# Shaping an antibody interface against an HxlR family transcriptional regulator

The target is a bacterial HxlR family transcriptional regulator.

Target sequence: MKRMPTSCPAEITLHVIGERWKVVIPWFLLQKTMRFSDLLHSMNGITQKMLTQQLKELERDRIVHRTVYPQVPPKVEYSLTPLGRSLEPIVEAMHRWGD

Starting antibody Fv, numbered sequentially along each chain: VH: EVQLVESGGGLVQPGGSLRLSCAASGFTFSNYAMNWVRQAPGKGLEWVGEIENSLSKYTTHYAESVKGRFTISRDDSKNSLYLQMNSLKTEDTAVYYCARLSDYDELIYGTGSEPPPWGQGTTVTVSS VL: DIVMTQTPLSLSVTPGQPASISCKSSQSLQFGRDATFLNWVLQKPGQSPQRLIYEVSNRDSGVPDRFSGSGSGTDFTLKISRVEAEDVGVYYCMQELIGRTFGQGTKLEIK

This is the structural model for those sequences.
């Protein structure tokens, strides 16, 4: 991942998780690997369209890994990459502050 | 062949009620959100509302112009979408289309390159 | 509600000439970092509507490459590089960020 020029390194972090759902999704995935429906049911106020877009962006940023199992019917699961897991201290701190 | 067929249109008096149906075939109906869109004579398209699939617990959304008067429901076992219209007004006169406006599902991740289907419409006329 | 405003409302074009249709939304249609929920829909005479373009610029299967979409935020454009007789009909922009709202439509006719 190429580093963007910034005034503060925290801007790199905000580029990745500076949106509402970009923190919430990793928080749930820190708990376990989940299917799309598991994530959808765990989050209030997100639509299927919104969740799809958020997962695409997290996957492109290498935070989330999408695994497709070639079975009948096909099974799709989402998990955190090692990079995604490295966000744990930040995500947990945000969660605690909001409590 | 992917197909949506509306029925139940007709003439109704103001204040009356009417129920529209839409029969789907050629795709896995239960995977998709379904929509009603209407078009008044000589006018443009107006979105009426949406019902999501079971993953979203069949949540419904409505245009402000019909909220409280119209109810969308579905029966996935019959591949059918319904529109219950109550307290009808003359301005509800239109052709009503059933449409699959979204192509998102668990396996189709940003790949909706083919146009989602629309039905041919059913005509509702509200007049005295 | 998000208001969608199209200009022009009517367009008469000589075959082979370009056409351009503008669509403006009352608020940004961007969601997330990379998505903008703006679609273009065509209703040919006597037919049901059908989508042409999704997410600003992506052509649906079977849509000729003379159709192109562009724009961002609140300002969007549909262009037809060379209008053909089969292109007649009414073109709508539609947002799908919050519910769905169509523009008023732009009727395209051949001169």
């Amino acid at each position: 991942m190429k580093r963007m020029p910034t005034s503060c390194p925290a801007e790199i972090t905000l580029h990745v998780i500076g949106e509402r759902w970009k923190v919430v999704i990793p928080w749930f995935l820190l708990q376990k690997t989940m299917r799309f429906s598991d994530l959808l049911h765990s989050m209030n106020g997100i639509t299927q369209k919104m969740l799809t877009q958020q997962l695409k962006e997290l996957e492109r940023d290498r935070i989330v890994h999408r695994t497709v199992y070639p079975q009948v019917p096909p099974k799709v699961e989402y998990s955190l990459t090692p990079l995604g897991r490295s966000l744990e201290p930040i995500v947990e701190a945000m969660h605690r502050w909001g409590d | 062949e992917v197909q949506l067929v509306e029925s139940g249109g007709g003439l109704v008096q103001p204040g009356g009620s009417l129920r529209l149906s839409c029969a789907a075939s050629g795709f896995t109906f239960s995977n998709y959100a379904m929509n009603w869109v209407r078009q008044a004579p000589g006018k443009g398209l107006e979105w009426v509302g949406e019902i999501e699939n079971s993953l979203s617990k069949y949540t419904t959304h409505y245009a402000e112009s019909v909220k409280g008067r119209f109810t969308i429901s579905r029966d996935d076992s019959k591949n059918s979408l319904y529109l219950q219209m109550n307290s009808l007004k003359t301005e509800d006169t239109a052709v009503y289309y059933c449409a699959r406006l979204s192509d998102y599902d668990e396996l189709i991740y940003g790949t909706g390159s083919e146009p989602p289907p629309w039905g041919q419409g059913t005509t509702v006329t509200v007049s005295s | 509600d998000i208001v969608m405003t199209q200009t022009p409302l009517s367009l008469s074009v000589t075959p082979g000439q370009p056409a351009s249709i503008s669509c403006k939304s009352s608020q940004s249609l961007q969601f997330g970092r990379d998505a903008t929920f703006l679609n273009w829909v065509l209703q040919k005479p006597g037919q049901s509507p059908q989508r042409l373009i999704y997410e600003v610029s992506n052509r649906d299967s079977g849509v000729p490459d003379r159709f192109s979409g562009s724009g961002s935020g609140t300002d969007f454009t549909l262009k037809i590089s060379r209008v053909e007789a089969e292109d007649v009909g009414v073109y709508y922009c539609m947002q799908e960020l919050i519910g769905r709202t169509f523009g008023q439509g732009t009727k395209l006719e051949i001169k």

The structures and binding effects described here are a computer model's presumably sensible estimates, and none has been measured.

## CDR-L1 and CDR-H3 along the target's helices

The first variant is VH E52S + VL D34Y + VL A35Q. VH E52 only grazes target Q48, and VL A35 rests against target Q53. VL D34 forms a salt bridge with target R60, and its backbone hydrogen bonds to target E57. The combination is predicted to impair binding severely, and the starting design stays as the current lead. No reliable binding pose emerges, so new contacts cannot be read. Loss of the salt bridge is a plausible cause, although the three substitutions cannot be separated.

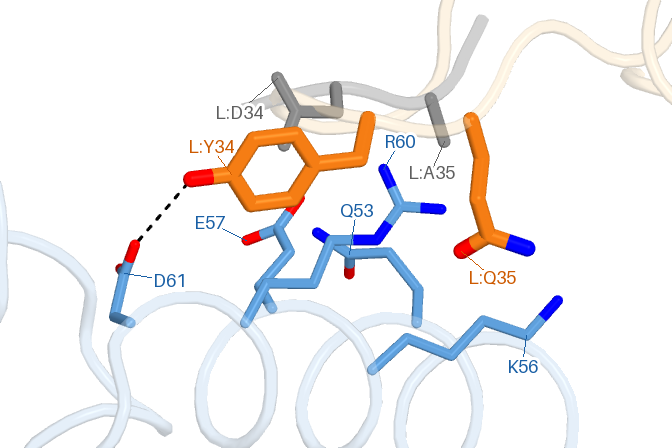
VL D34Y + VL A35Q near target Q53, E57 and R60, with old side chains in gray, new ones in orange and target residues in blue. Each close-up shows one of several predicted models, with close polar atoms joined by dashes; the text counts only contacts that most of the models share.

Next comes VH Y104R + VL D34Y + VL L97Y. Besides the aspartate paired with target R60, this replaces a tyrosine lying against target K49 and a leucine that brushes target M50. The calculation strongly disfavors the variant and cannot place it with confidence. The salt bridge is again impossible, and an arginine beside target K49 may add charge repulsion.

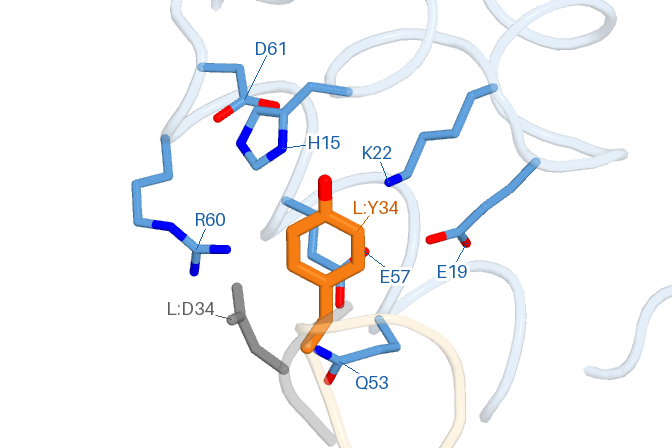
VL D34Y, laid onto the earlier design's pose, with target E57, R60 and D61 among the surrounding residues.

In VH L55N + VH Y109W + VL R33W, the leucine being replaced has only glancing contacts. VH Y109, however, lies against target T52, L55, K56 and R66 and hydrogen bonds to the helix backbone, while VL R33 contacts target H15 and forms a salt bridge with target D61. This variant is predicted to bind more weakly. Its pose is uncertain, but tryptophan offers neither tyrosine's hydroxyl nor arginine's charge, and its bulk may fit poorly at either site.

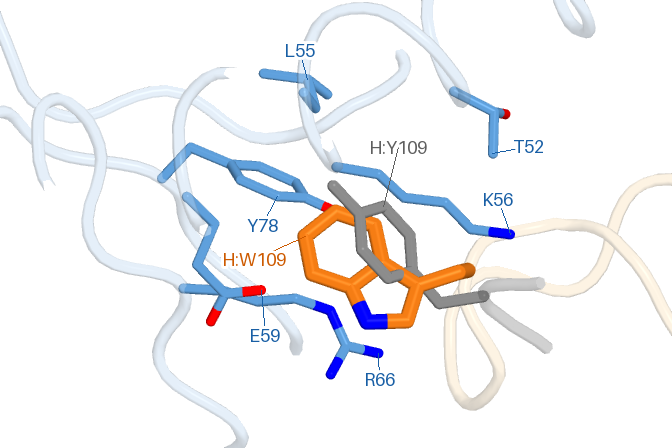
VH Y109W among target T52, L55, K56, E59, R66 and Y78.

VH S56N + VH Y104R + VL A35E alters a serine hydrogen bonded to target Q48, the tyrosine on target K49 and the alanine on target Q53. The result is computed to be highly unfavorable, with no dependable pose. Both variants containing VH Y104R thus fare badly, which fits repulsion from target K49 without proving it.

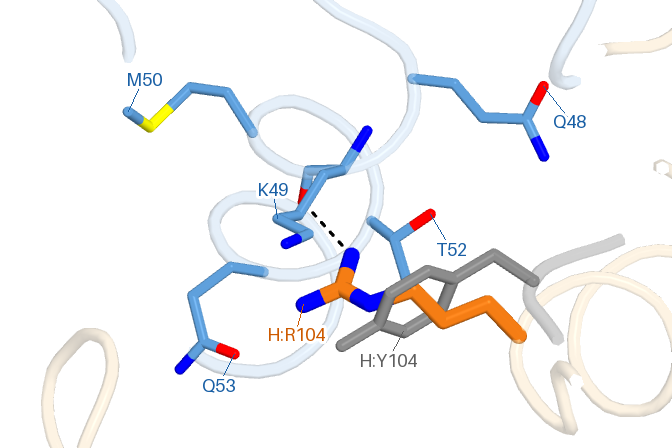
VH Y104R beside target Q48, K49 and T52.

Two aspartates enter with VH N53D + VH L107D. The original asparagine hydrogen bonds to target Q48, and the leucine touches target P74. The pair is predicted to be deleterious, and the complex is not confidently modelled. Aspartate lacks asparagine's side-chain hydrogen bond donor, and its charge is costly to bury against a proline, so either change could be responsible.

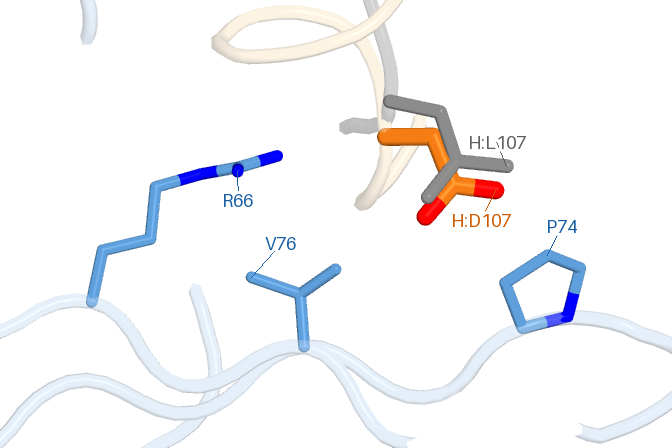
VH L107D with target R66, P74 and V76.

## CDR-H2 near target H41 and Q48

Still working from the starting design, the next variant is VH L55D + VH G110R + VL F37Y. VH L55 skims target S37, L40, H41 and Q48, VH G110 has no lasting contact, and VL F37 leans on target K49. Together the substitutions are predicted to be neutral, and they are not kept. VH D55 now meets target S37 and makes a backbone hydrogen bond to target H41, VL Y37 stays on target K49, and VH R110 finds no steady partner. CDR-H3 loses contacts with target L55 and V76, so gains and losses may cancel.

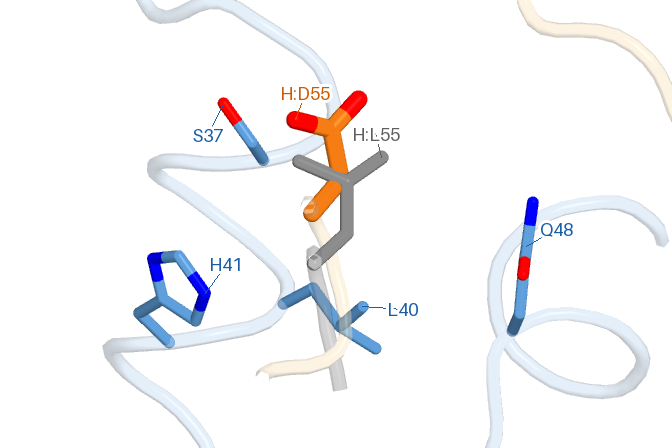
VH L55D near target S37, L40, H41 and Q48.

VH E52Y + VH L55Q + VL D34W changes two residues at the fringe of target Q48, along with the aspartate that pairs with target R60. Binding is predicted to be much weaker, and no trustworthy pose results. As with VL D34Y, an aromatic ring cannot replace the charge pair, though the VH substitutions may also contribute.

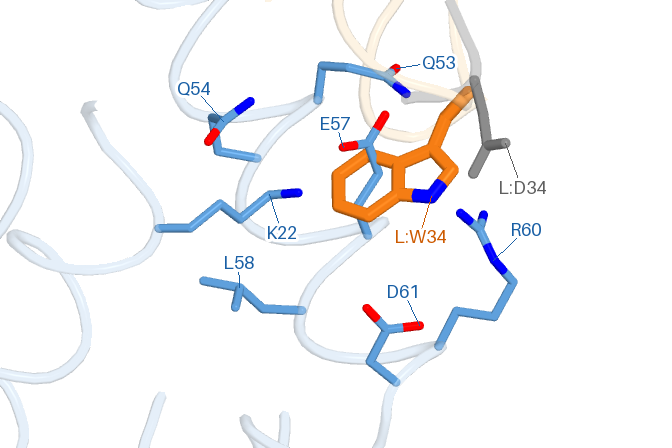
VL D34W, laid onto the earlier design's pose, near target E57, R60 and D61.

VH K57R is a single substitution of a lysine that just reaches target H41. It is predicted to improve binding, and this variant becomes the current lead. The arginine settles against target H41, probably because its flat guanidinium group offers the histidine ring more surface than a lysine amine does. The gain comes even though VH E106 loses a salt bridge to target R35 and VH Y109 loses contact with target L55.

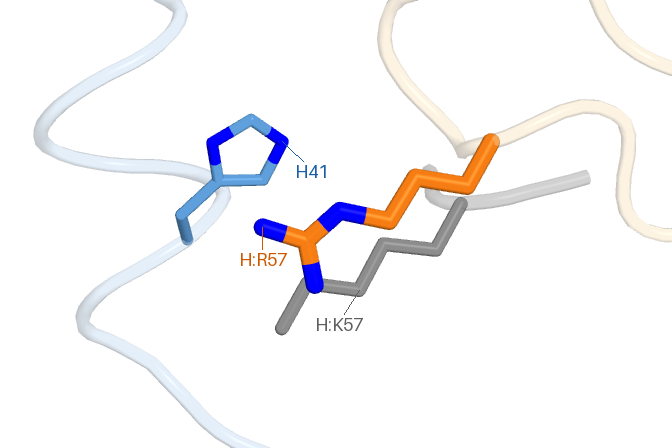
VH K57R beside target H41.

## CDR-L1 and the loops around target Q48 and K49

VL D34P replaces only the aspartate, which in the current lead still pairs with target R60 and bonds through its backbone to target E57. The substitution is computed to be strongly unfavorable and leaves the pose unresolved. Here the effect belongs to one position. Proline removes both the carboxylate and the backbone NH, and it may distort the loop. Since tyrosine and tryptophan here also accompany large losses, the simplest inference is that the pairing with target R60 matters.

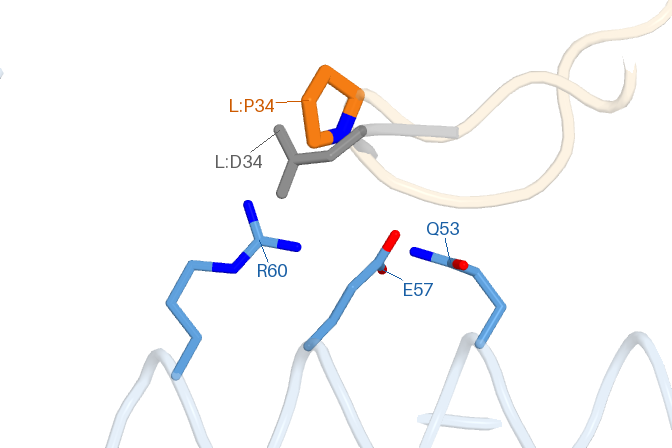
VL D34P with target Q53, E57 and R60.

The next variant is VH E52H + VH E106W + VL R33Y. VH E52 lies at the edge of target Q48, VH E106 contacts target F36 and R66, and VL R33 reaches target H15 while pairing with target D61. The calculation disfavors this set. VH H52 gains a hydrogen bond to target Q48 as VH N53 loses its own, and VH W106 keeps the glutamate's contacts. VL Y33 hydrogen bonds to target K22 and D61, and VH R57 moves from target H41 to target S37 and D38. The new bonds may simply fail to repay those given up, including the salt bridge to target D61.

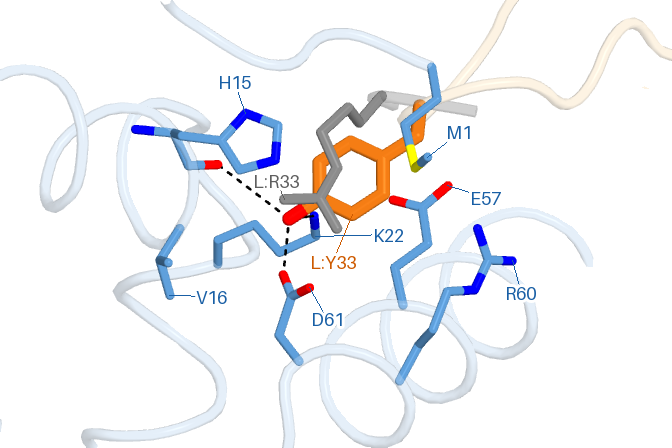
VL R33Y among target H15, K22, E57 and D61.

VH L55R + VH S56G + VL F37P acts on a leucine whose backbone now bonds to target H41, the serine bonded to target Q48 and the phenylalanine on target K49. It is predicted to be highly deleterious, and no clear binding mode is found. Glycine has no hydroxyl for target Q48, and proline cannot cover a lysine's carbon chain as an aromatic ring does. Both could also change loop shape.

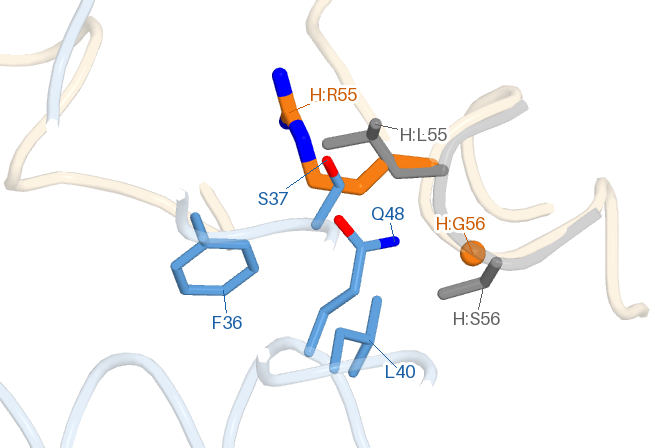
VH L55R + VH S56G near target F36, S37, L40 and Q48.

With VH Y104L + VL F31V, two aromatic residues become aliphatic. The tyrosine lies against target Q48 and K49, and the phenylalanine spans target M50, Q53 and Q54. The pair is predicted to impair binding. VH L104 has no steady contact, and VL V31 retains only target Q53. A few contacts appear elsewhere, but the smaller side chains seem unable to cover the surface that the rings did.

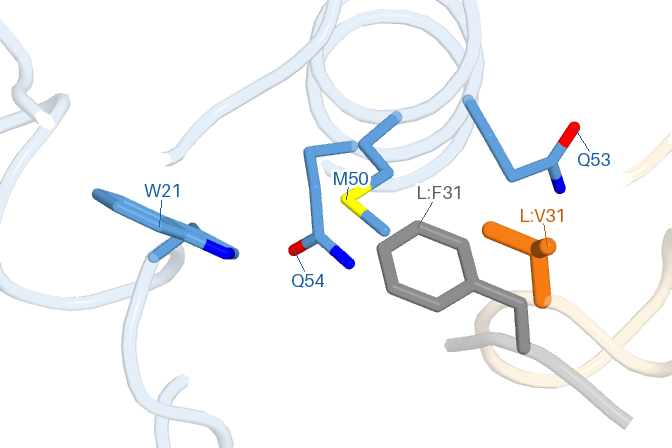
VL F31V with target W21, M50, Q53 and Q54.

VH L55V + VH S56W + VL F37D returns to the residues that contact target H41, Q48 and K49, respectively. This variant is predicted to bind far more weakly, and its placement is unreliable. Tryptophan may be too large for the serine's space. An aspartate might be expected to attract target K49, but it sacrifices the ring's packing, and VL E96 already supplies that lysine with a negative partner.

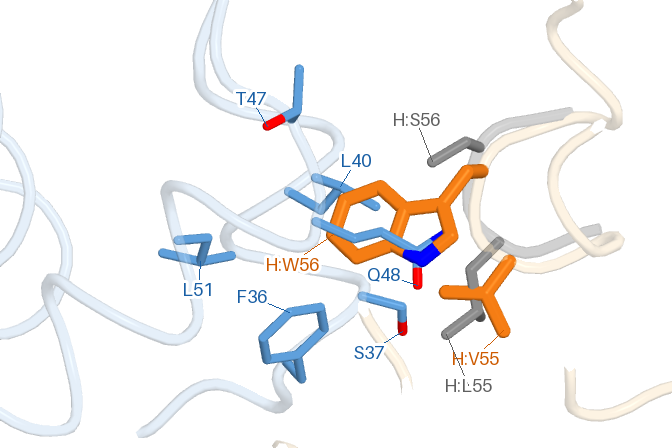
VH S56W + VH L55V, laid onto the earlier design's pose, near target F36, S37, L40 and Q48.

## CDR-H3 and its neighboring loops

VH L107Y + VH Y109F changes two nearby CDR-H3 residues. VH L107 touches target P74 and bonds through its backbone to target R66. VH Y109 lies against target K56 and R66 and hydrogen bonds to target E59. The pair is computed to be strongly favorable and joins VH K57R in the current lead.

The loop rearranges. VH Y107 nestles among target T52, L55, K56, R66 and Y78, largely the site that VH Y109 held, while VH F109 only brushes target P74 and V76. VH I108 gains contact with target Q48, although VH R57 leaves target H41. Filling the tyrosine site from position 107 probably seats the whole loop better, but neither substitution is tested alone.

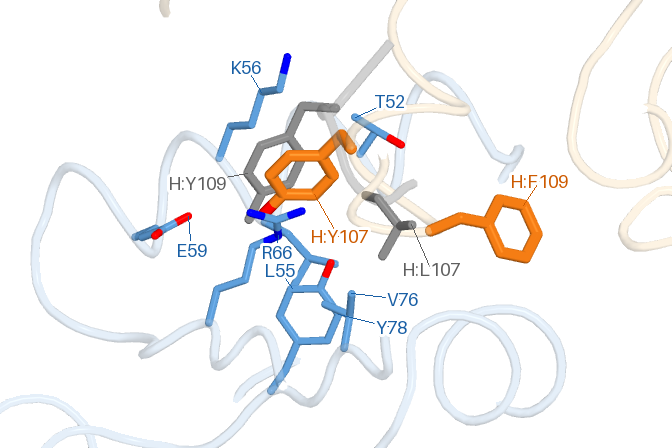
VH L107Y + VH Y109F with target T52, L55, K56, E59, R66, V76 and Y78.

VH L55I moves the branch point of a side chain that rests on target Q48, at a position whose backbone bonds to target H41. The change is disfavored by the calculation and is dropped. The isoleucine keeps both interactions and adds target F36 and S37, so the local contacts do not explain the result. Farther away, VL F31 and VL L97 lose contact with target K49 and VL R100 approaches that like charge, which may reflect a less suitable seating of the Fv.

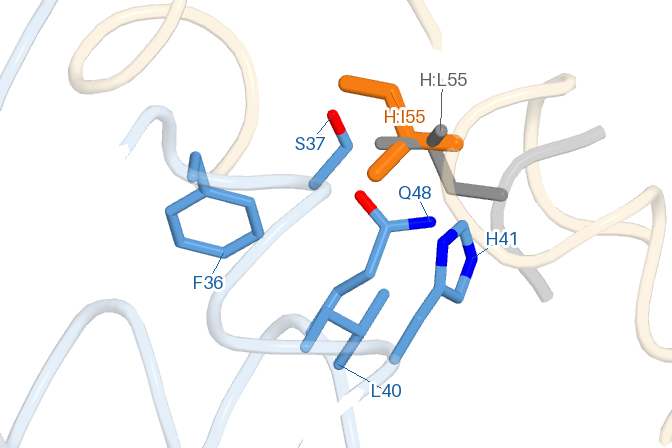
VH L55I among target F36, S37, L40, H41 and Q48.

In VH D105F + VH P115M + VL R100Y, the original aspartate grazes target Q48, and the proline and arginine have no steady target contact. The combination is predicted to be beneficial, and all three substitutions pass into the current lead. Direct contacts explain little: VH F105 and VL Y100 only skim target Q48 and K49, respectively, and VH M115 has no steady partner. Elsewhere, VH Y107 gains a hydrogen bond to target E59. The benefit may come from altered loop support or from removing a positive charge near target K49.

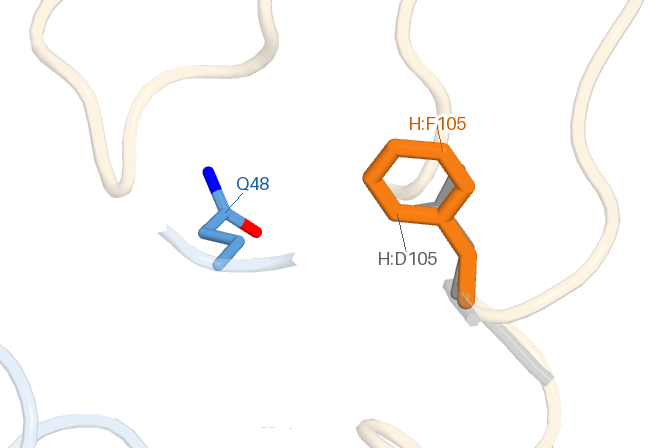
VH D105F beside target Q48.

VH T111F + VL R33Q + VL A35W replaces a threonine at the edge of target P74, the arginine paired with target D61 and the alanine on target Q53. Weaker binding is predicted, so the current lead stands. VH F111 now lies against target P74, and VL W35 reaches target Q53 and K56. VL Q33 hydrogen bonds to target R60 but cannot form the salt bridge to target D61, and VL D34 loses its packing against target R60. These losses plausibly outweigh the added aromatic surface.

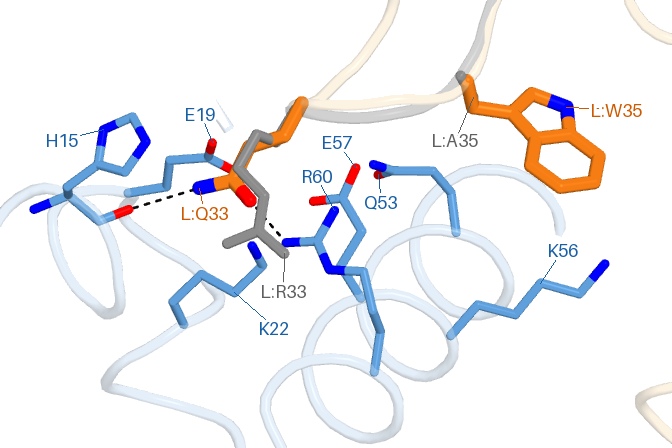
VL R33Q + VL A35W near target H15, Q53, K56, E57 and R60.

## The interface as a whole

The best design carries VH K57R + VH D105F + VH L107Y + VH Y109F + VH P115M + VL R100Y. It is predicted to bind much more tightly than the starting design, and its interface is modelled with confidence.

Final sequence: VH: EVQLVESGGGLVQPGGSLRLSCAASGFTFSNYAMNWVRQAPGKGLEWVGEIENSLSRYTTHYAESVKGRFTISRDDSKNSLYLQMNSLKTEDTAVYYCARLSDYFEYIFGTGSEMPPWGQGTTVTVSS VL: DIVMTQTPLSLSVTPGQPASISCKSSQSLQFGRDATFLNWVLQKPGQSPQRLIYEVSNRDSGVPDRFSGSGSGTDFTLKISRVEAEDVGVYYCMQELIGYTFGQGTKLEIK

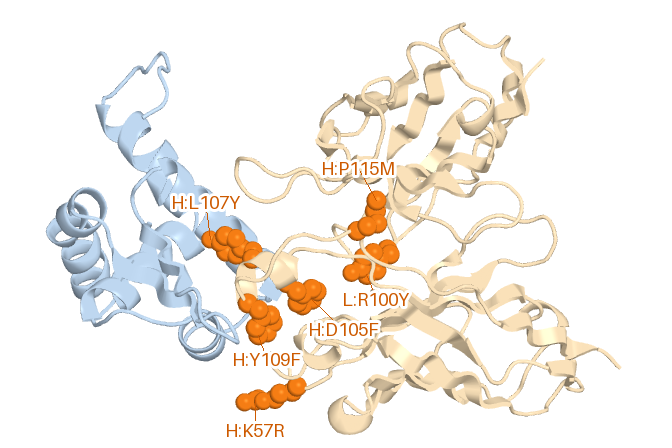
The final complex, with the target in pale blue, the binder in pale orange and side chains that differ from the start as orange spheres.

The predictions favor a tyrosine in the site formed by target T52, L55, K56, R66 and Y78, with a hydrogen bond to target E59. It is best supplied by VH Y107, accompanied by VH F109. In CDR-L1 they favor complementary charges, with VL D34 facing target R60 and VL R33 facing target D61. The evidence is firmer for the aspartate, since the arginine is only ever changed alongside other residues.

Around target Q48, the favored design keeps the small polar side chains of VH N53 and VH S56, with packing from VH L55 and VH I108. Nearby, arginine is preferred to lysine at VH 57. Target K49 is flanked by the rings of VH Y104 and VL F37 and paired with VL E96, while the ring of VL F31 covers target M50 and Q53.

The calculations argue against breaking the CDR-L1 charge pairs, shrinking those aromatic residues, placing positive charge near target K49 or using isoleucine at VH 55. Several variants gain contacts and are still predicted to bind more weakly, so extra surface appears to be a poor trade for well-matched charge and shape.